Target, a bacterial virulence factor domain-containing protein: MAVYQVLYWRDIPAQVRVFGGSSGGRRPLSRPMPDWFQQEIDRVAMRDGLTGTDAYLDEWQWSGKQEWPGEEEEVEAVAEAVLKQLEDGYDRG

Starting nanobody, numbered sequentially along the chain: QLQLVESGGGLVQAGGSMRLSCAASRNIRNYIMGWHRQAPGKQRELVAKIIIIVGFYADSVKGRFTISRDNTKNTVYLQMNSLKVEDTAVYYCAARKYNRAWSYWGQGTQVTVSS

Predicted starting complex, target first:
Amino acid sequence: MAVYQVLYWRDIPAQVRVFGGSSGGRRPLSRPMPDWFQQEIDRVAMRDGLTGTDAYLDEWQWSGKQEWPGEEEEVEAVAEAVLKQLEDGYDRG
Amino acid sequence: QLQLVESGGGLVQAGGSMRLSCAASRNIRNYIMGWHRQAPGKQRELVAKIIIIVGFYADSVKGRFTISRDNTKNTVYLQMNSLKVEDTAVYYCAARKYNRAWSYWGQGTQVTVSS
């Protein structure tokens, strides 16, 4: 099964990485979220006075590794599916 | 108004498994959902939260508990495996919007783990 992690700043996803694949590569496949997610991070950080502070940096974290629940094992396809679900599910407010 | 109702709690032996459910009164697609617990004499603590499809867990439950959601059923689940006596608590389903405090709470369901 493909396994993935998501890099978050607070509640906002920024990057997906997917582990596995039939070739057994050492590095996971990494894909950034669409650019507006970083713009959203910047907006929230500015709103809350975190820009340029250690508090801003402290909010970055990777999720734990999660199994992709479908039968798809191609890392590119899994990454695209995860990115799509994250983009479609994110509510700007 | 979003209403949350927990079910599935009860008595279980240590090492056992239990699945909690949280039914929501309306669509939860746009909410961050979570499970908190409160043991007697202790502060309520976050156990797990799910942001879209990604679960986050307290260190004390990592590898044993799994949060999931089914937006088509407006339901959130907590699968609890390898239960310990220390997991005994009232478990609360909760919901919040992005970048906001937990605003909606269920009434809780008791989980008791016996040795």
């Amino acid at each position: 099964m493909a396994v993935y992690q998501v890099l978050y700043w607070r509640d906002i996803p920024a990057q997906v990485r997917v582990f596995g694949g039939s070739s057994g590569g050492r590095r996971p496949l990494s894909r950034p979220m669409p650019d507006w997610f970083q713009q959203e991070i910047d907006r929230v950080a500015m709103r809350d006075g975190l820009t340029g502070t250690d508090a801003y940096l402290d909010e970055w974290q990777w999720s734990g590794k999660q199994e992709w629940p479908g039968e798809e094992e191609e890392v590119e396809a899994v990454a695209e599916a995860v990115l799509k679900q994250l983009e479609d599910g994110y509510d700007r407010g | 108004q979003l209403q949350l109702v927990e079910s599935g709690g009860g008595l279980v032996q240590a090492g056992g498994s239990m699945r909690l459910s949280c039914a929501a009164s309306r669509n939860i697609r746009n909410y961050i959902m979570g499970w908190h617990r409160q043991a007697p004499g202790k502060q309520r603590e976050l156990v797990a939260k799910i942001i879209i499809i990604v679960g986050f867990y307290a260190d004390s439950v990592k590898g044993r508990f799994t949060i999931s959601r089914d937006n088509t059923k407006n339901t959130v689940y907590l699968q609890m495996n390898s239960l310990k006596v220390e997991d005994t608590a009232v478990y609360y389903c909760a919901a919040r919007k992005y970048n906001r405090a937990w605003s909606y709470w269920g009434q809780g369901t008791q989980v008791t783990v016996s040795s």

All structures were modelled, and the binding outcomes were predicted from them rather than measured.

## Mutant 1: p.Lys97His

The replacement p.Lys97His, in the binder's CDR3, was predicted to impair binding relative to the starting design. Lys97 had formed a salt bridge with target Asp91, which a shorter, mostly neutral histidine would struggle to keep. That explanation remained tentative because the mutant could not be placed reliably on the target. The starting design stayed the parent.

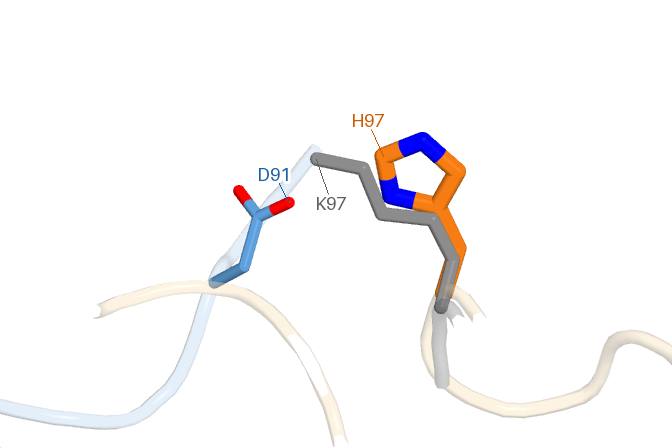
Binder p.Lys97His near target Asp91, with the old side chain gray, the new one orange and target residues blue. These views use one predicted model apiece and draw its polar contacts as dashes; the text counts only contacts that most of the models share.

## Mutant 2: p.Asn30Ser

In CDR1, p.Asn30Ser left predicted affinity essentially unchanged. Serine rested against target Asp91 just as asparagine had, and elsewhere binder Asn99 picked up a contact with target Val44. One small polar side chain seemed to serve as well as the other, and the parent was retained.

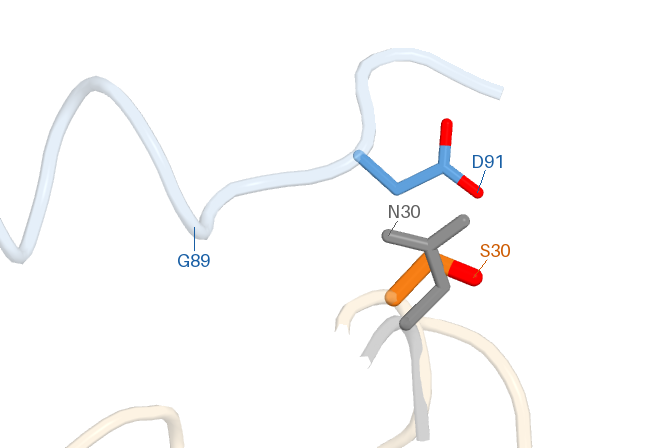
Binder p.Asn30Ser beside target Gly89 and Asp91.

## Mutant 3: p.Asn30Arg

Predicted affinity rose with p.Asn30Arg. Arginine kept the contact with target Asp91 and added hydrogen bonds to the backbone of target Asp88 and Tyr90. Binder Val54 also met target Gln66, and binder Asn99 met target Val44. A long, positive side chain plausibly suited this acidic stretch at the end of a helix. This mutant became the parent.

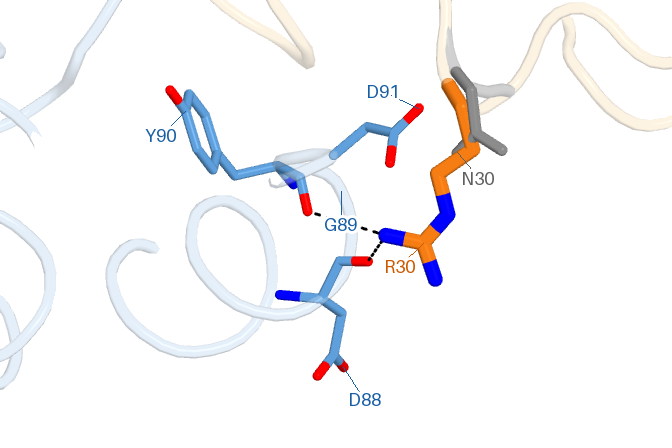
Binder p.Asn30Arg with target Asp88, Gly89, Tyr90 and Asp91.

## Mutant 4: p.Asn99Gly

The CDR3 mutant p.Asn99Gly ranked worse than the parent and was dropped. Glycine preserved the backbone hydrogen bond to target Asp11 but gave up asparagine's contact with target Val44. The salt bridge from binder Lys97 to target Asp91 also disappeared. Binder Arg100 no longer sat near the like charge of target Arg47, but that relief apparently did not offset the lost contacts and a possibly looser loop.

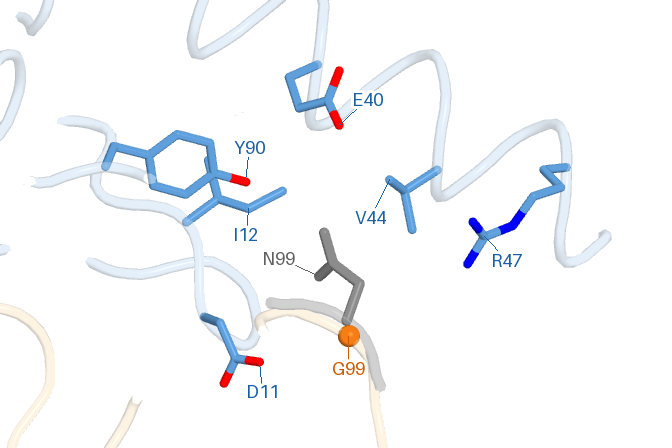
Binder p.Asn99Gly with target Asp11, Val44, Arg47 and Tyr90.

## Mutant 5: p.Tyr98His

Also in CDR3, p.Tyr98His was predicted to improve binding. Tyrosine had lain against target Asp11, Tyr90 and Asp91, and the smaller ring kept all but Asp91. Elsewhere, binder Arg29 gained a hydrogen bond to the backbone of target Asp88, and binder Ile53 reached target Leu86. The benefit may therefore have come from how the other loops settled. His98 joined Arg30 in the parent.

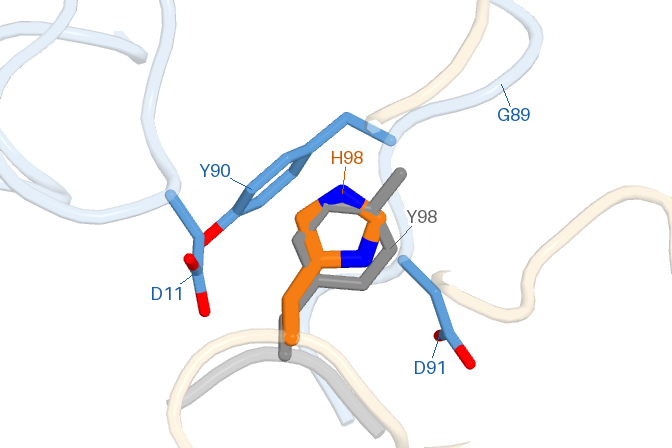
Binder p.Tyr98His against target Asp11, Gly89, Tyr90 and Asp91.

## Mutant 6: p.Asn99Leu

With p.Asn99Leu, the design ranked about level with the parent. Asparagine had touched target Val44 and, in this parent, hydrogen-bonded to target Tyr90. Leucine instead leaned on target Arg10, Asp11 and Ile12, keeping the backbone hydrogen bond to Asp11. Binder Phe56 gained contact with target Gln61, and binder Arg100 moved clear of target Arg47. Gains and losses appeared to cancel, and Asn99 stayed.

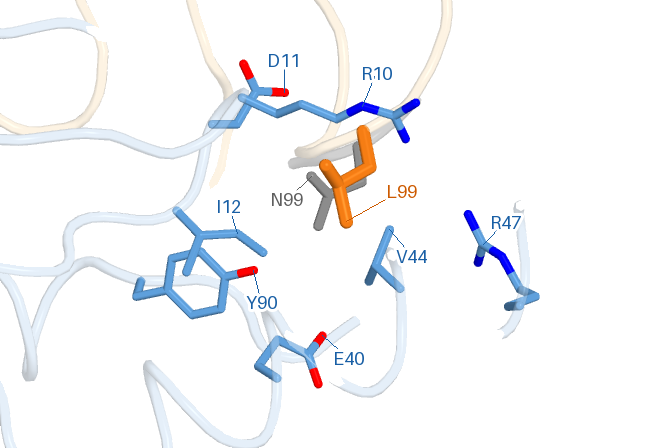
Binder p.Asn99Leu among target Arg10, Asp11, Ile12, Val44 and Tyr90.

## Mutant 7: p.Val54Phe

Predicted affinity fell sharply with p.Val54Phe in CDR2. Valine had sat against Val6 and Tyr8 on a target strand, a good match for a compact, branched hydrophobic residue. A phenyl ring may have been too bulky there, although the mutant gave no dependable complex in which to check. Val54 was kept.

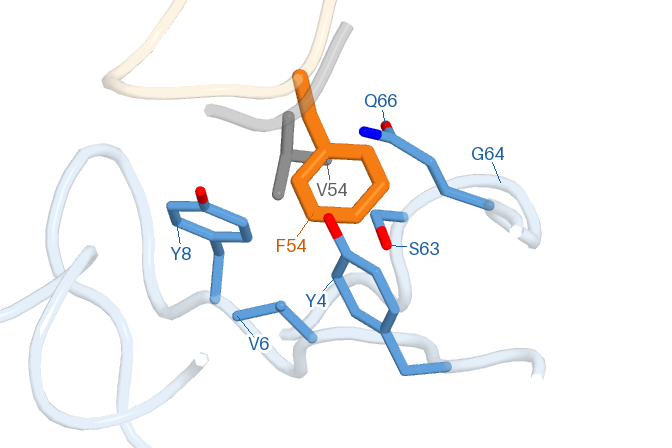
Binder p.Val54Phe near target Tyr4, Val6, Tyr8 and Gln66.

## Mutant 8: p.Gly55Asp + p.Arg96Gly

The combination p.Gly55Asp + p.Arg96Gly, spanning CDR2 and CDR3, ranked far worse and was discarded. In the parent, Gly55 made a backbone hydrogen bond to target Gln66, and Arg96 formed a salt bridge with target Asp11. The mutant's binding geometry was uncertain. Aspartate could have strained the CDR2 backbone, while losing arginine removed a partner for the target's negative charge, but the two effects could not be separated.

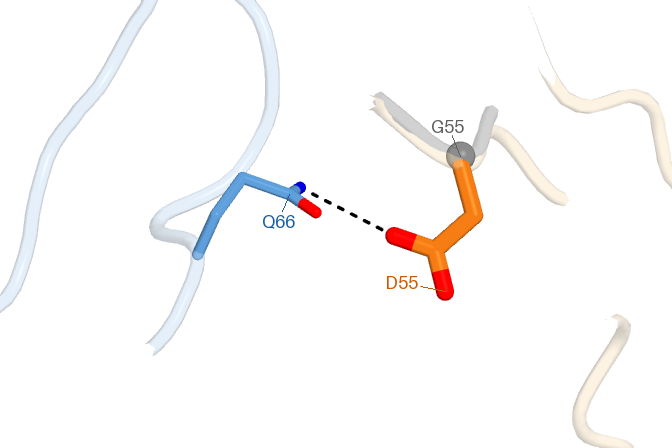
Binder p.Gly55Asp beside target Gln66.

## Mutant 9: p.Arg30Lys

The CDR1 replacement p.Arg30Lys made no appreciable difference to predicted binding. In the current parent, Arg30 only rested against target Asp91. Lysine did the same and also hydrogen-bonded to the backbone of target Asp88 and Tyr90, without any clear benefit. The two long cations seemed interchangeable, and Arg30 remained.

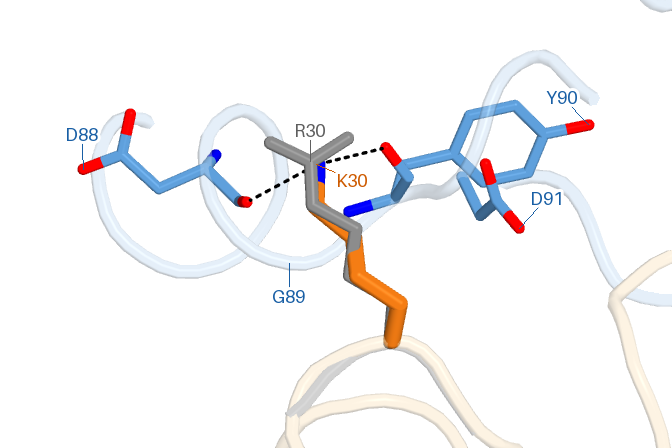
Binder p.Arg30Lys with target Asp88, Gly89, Tyr90 and Asp91.

## Mutant 10: p.His98Ala

Binding was predicted to weaken with p.His98Ala. Alanine still touched target Asp11 but no longer reached target Tyr90. The neighbouring binder Asn99 lost its contact with target Val44 and its hydrogen bond to Tyr90, although binder Arg100 moved away from target Arg47. This suggested that a ring at position 98 both covered Tyr90 and helped position the loop. The parent kept histidine.

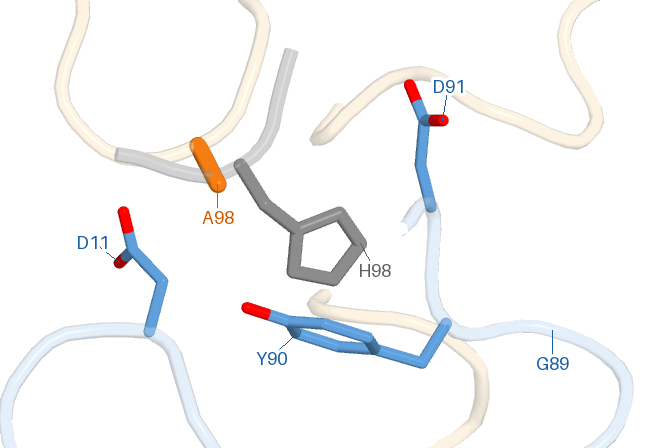
Binder p.His98Ala against target Asp11, Gly89, Tyr90 and Asp91.

## Mutant 11: p.Ile53Tyr

In CDR2, p.Ile53Tyr was predicted to impair binding severely. Isoleucine had nestled among target Tyr4, Gln85 and Leu86, with a backbone hydrogen bond to target Gln66. Tyrosine retained only the Gln85 contact. Binder Gly55 also lost its backbone bond to Gln66, while binder Phe56 gained contact with target Gln61. The large ring probably displaced the loop from the target's backbone-binding position around Gln66, and it was not carried forward.

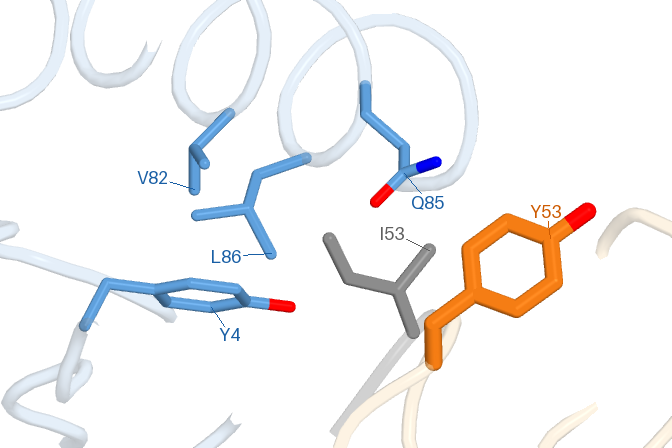
Binder p.Ile53Tyr among target Tyr4, Val82, Gln85 and Leu86.

## Mutant 12: p.Asn99Tyr

The mutant p.Asn99Tyr ranked far below the parent. Tyrosine kept asparagine's interactions with target Asp11, Val44 and Tyr90, and added packing against target Ile12 and Glu40 and a hydrogen bond to Glu40. Binder Phe56 also reached target Gln61. These contacts did not explain the large drop, a reminder that a busier interface need not rank better. Asn99 was retained.

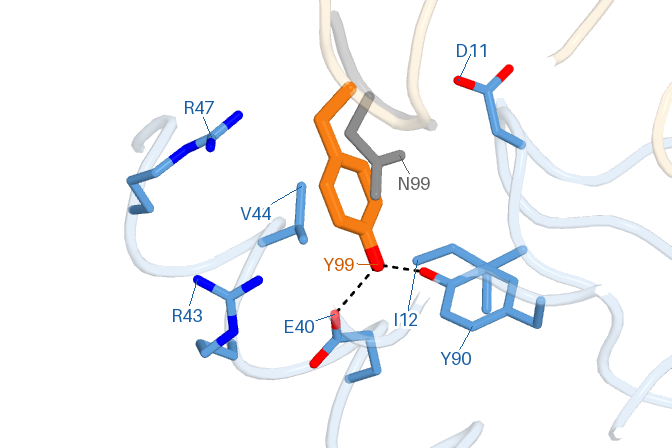
Binder p.Asn99Tyr with target Asp11, Ile12, Glu40, Val44 and Tyr90.

## Mutant 13: p.Arg96Met

Predicted affinity fell with p.Arg96Met in CDR3. Arginine's salt bridge to target Asp11 gave way to a glancing contact. Binder Ile53 and Gly55 lost their backbone hydrogen bonds to target Gln66, though binder Phe56 met target Gln61. Since methionine is long but uncharged, the result pointed to the charge pair as an anchor, perhaps one that also helped seat CDR2. Arg96 stayed.

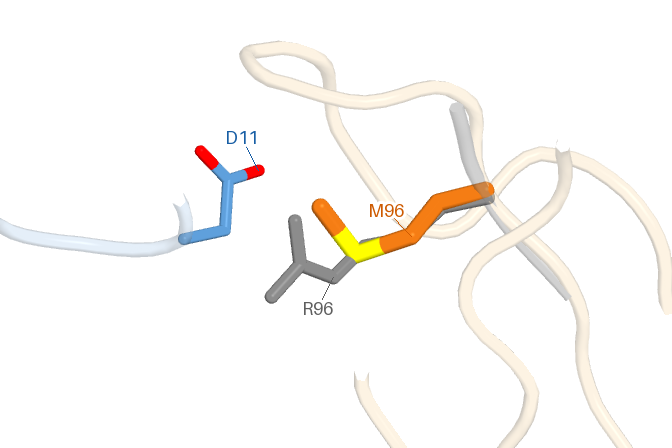
Binder p.Arg96Met beside target Asp11.

## Mutant 14: p.Arg30His

The ranking held roughly steady with p.Arg30His. Histidine kept arginine's contact with target Asp91, and it also touched target Gly89 and hydrogen-bonded to its backbone. Because histidine is mostly neutral, a full positive charge seemed dispensable here when the side chain could engage the target backbone. The parent was unchanged.

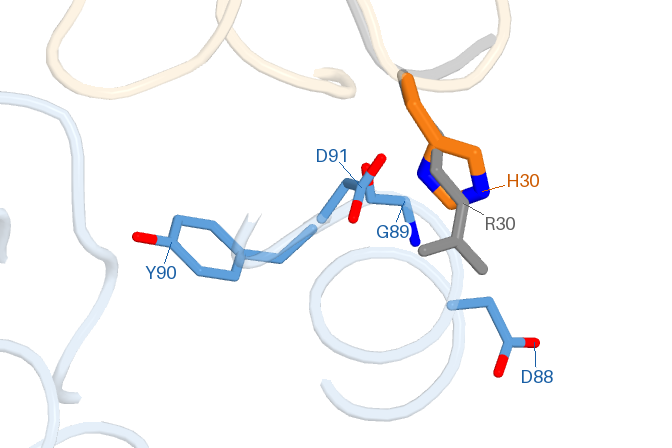
Binder p.Arg30His with target Asp88, Gly89, Tyr90 and Asp91.

## Mutant 15: p.Arg29Lys + p.His98Phe

Together, p.Arg29Lys + p.His98Phe were predicted to improve binding. In CDR1, Lys29 formed a salt bridge with target Asp88, where arginine had bonded to the backbone. In CDR3, Phe98 kept histidine's contacts with target Asp11 and Tyr90 and extended to Asp91. Binder Arg30 gained a hydrogen bond to the backbone of target Tyr90, and binder Phe56 met target Gln61. The charge pair, the broader ring or both could have been responsible, and both replacements entered the parent.

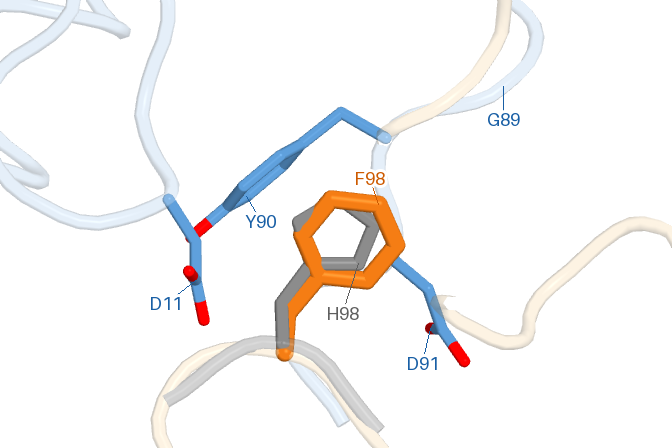
Binder p.His98Phe against target Asp11, Gly89, Tyr90 and Asp91.

## Mutant 16: p.Asn99Gly

On the new parent, p.Asn99Gly again ranked worse. The backbone hydrogen bond to target Asp11 survived, but the contact with target Val44 and the hydrogen bond to target Tyr90 were lost. Separating binder Arg100 from target Arg47 once more failed to compensate. The same result in two backgrounds argued that this position benefited from a side chain, and asparagine was kept.

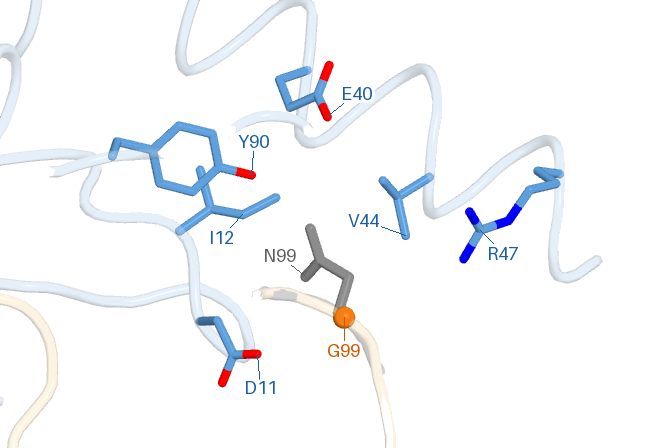
Binder p.Asn99Gly near target Asp11, Val44, Arg47 and Tyr90.

## Mutant 17: p.Ile52Tyr

A steep fall in predicted affinity followed p.Ile52Tyr in CDR2. Isoleucine had fitted against target Leu86, Gly89 and Tyr90, around the end of a helix. No trustworthy arrangement emerged for the mutant, so crowding by the larger ring was only a plausible reading. The replacement was dropped.

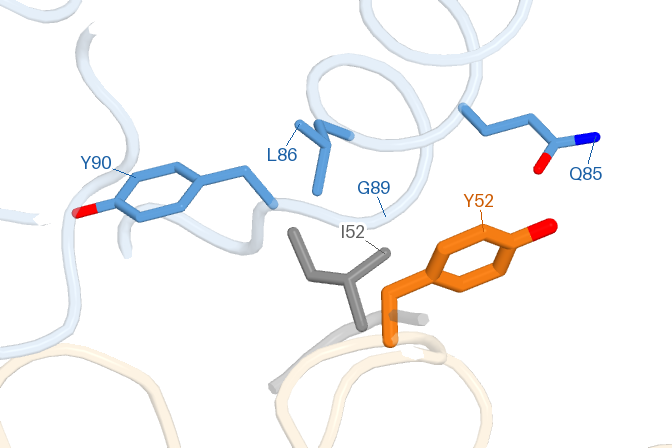
Binder p.Ile52Tyr near target Gln85, Leu86, Gly89 and Tyr90.

## Mutant 18: p.Ile52Thr

At the same position, p.Ile52Thr ranked better and was adopted. Of isoleucine's contacts, threonine kept only target Leu86. Binder Lys29 now lay against target Asp88, and binder Arg30 and Phe98 against target Gly89. Hydrogen bonds from binder Arg30 to target Tyr90 and from binder Ile51 to target Tyr8 were lost, as was binder Ile53's contact with Leu86. The smaller residue may have let CDR1 and CDR3 close around the helix end, though these mixed changes did not settle the cause.

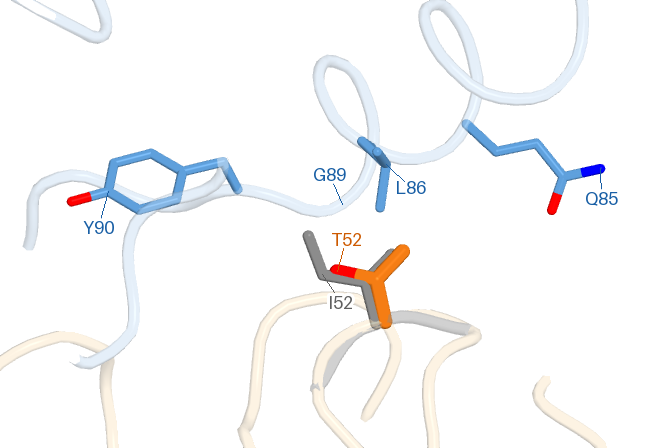
Binder p.Ile52Thr near target Gln85, Leu86, Gly89 and Tyr90.

## The resulting design and the target's preferences

Mutant 18 was the best design overall. It carried p.Arg29Lys + p.Asn30Arg + p.Ile52Thr + p.Tyr98Phe relative to the start, ranked far better than the start, and had a confidently predicted interface.

Final nanobody: QLQLVESGGGLVQAGGSMRLSCAASRNIKRYIMGWHRQAPGKQRELVAKIITIVGFYADSVKGRFTISRDNTKNTVYLQMNSLKVEDTAVYYCAARKFNRAWSYWGQGTQVTVSS

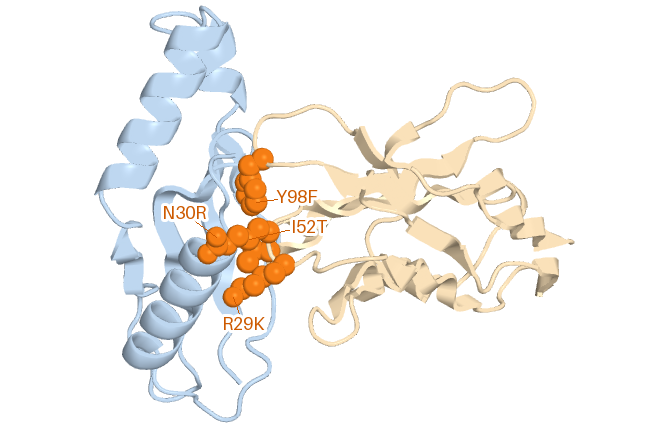
The final complex, with the target pale blue, the binder pale orange and side chains that differ from the start as orange spheres.

The predictions favored positive binder side chains facing the target's aspartates: Arg96 at Asp11, Lys97 at Asp91, and Lys29 and Arg30 near Asp88. Binder position 30 accepted lysine or histidine about as well as arginine. Position 98 favored a ring against target Tyr90, with histidine ahead of tyrosine and alanine, and phenylalanine tested only alongside Lys29. Position 99 suited a medium side chain, asparagine or leucine, with its backbone bonded to target Asp11.

In CDR2, the predictions favored compact residues: Thr52 against target Leu86, Ile53 against target Tyr4 and Gln85, and Val54 against target Val6 and Tyr8. Binder Ile51 and Phe56 also covered Tyr8, while the backbones of binder Ile53 and Gly55 held target Gln66. The binder changes predicted to be worth avoiding were bulky aromatics at 52, 53, 54 or 99, minimal side chains at 98 or 99, and loss of the positive charge at 96 or 97.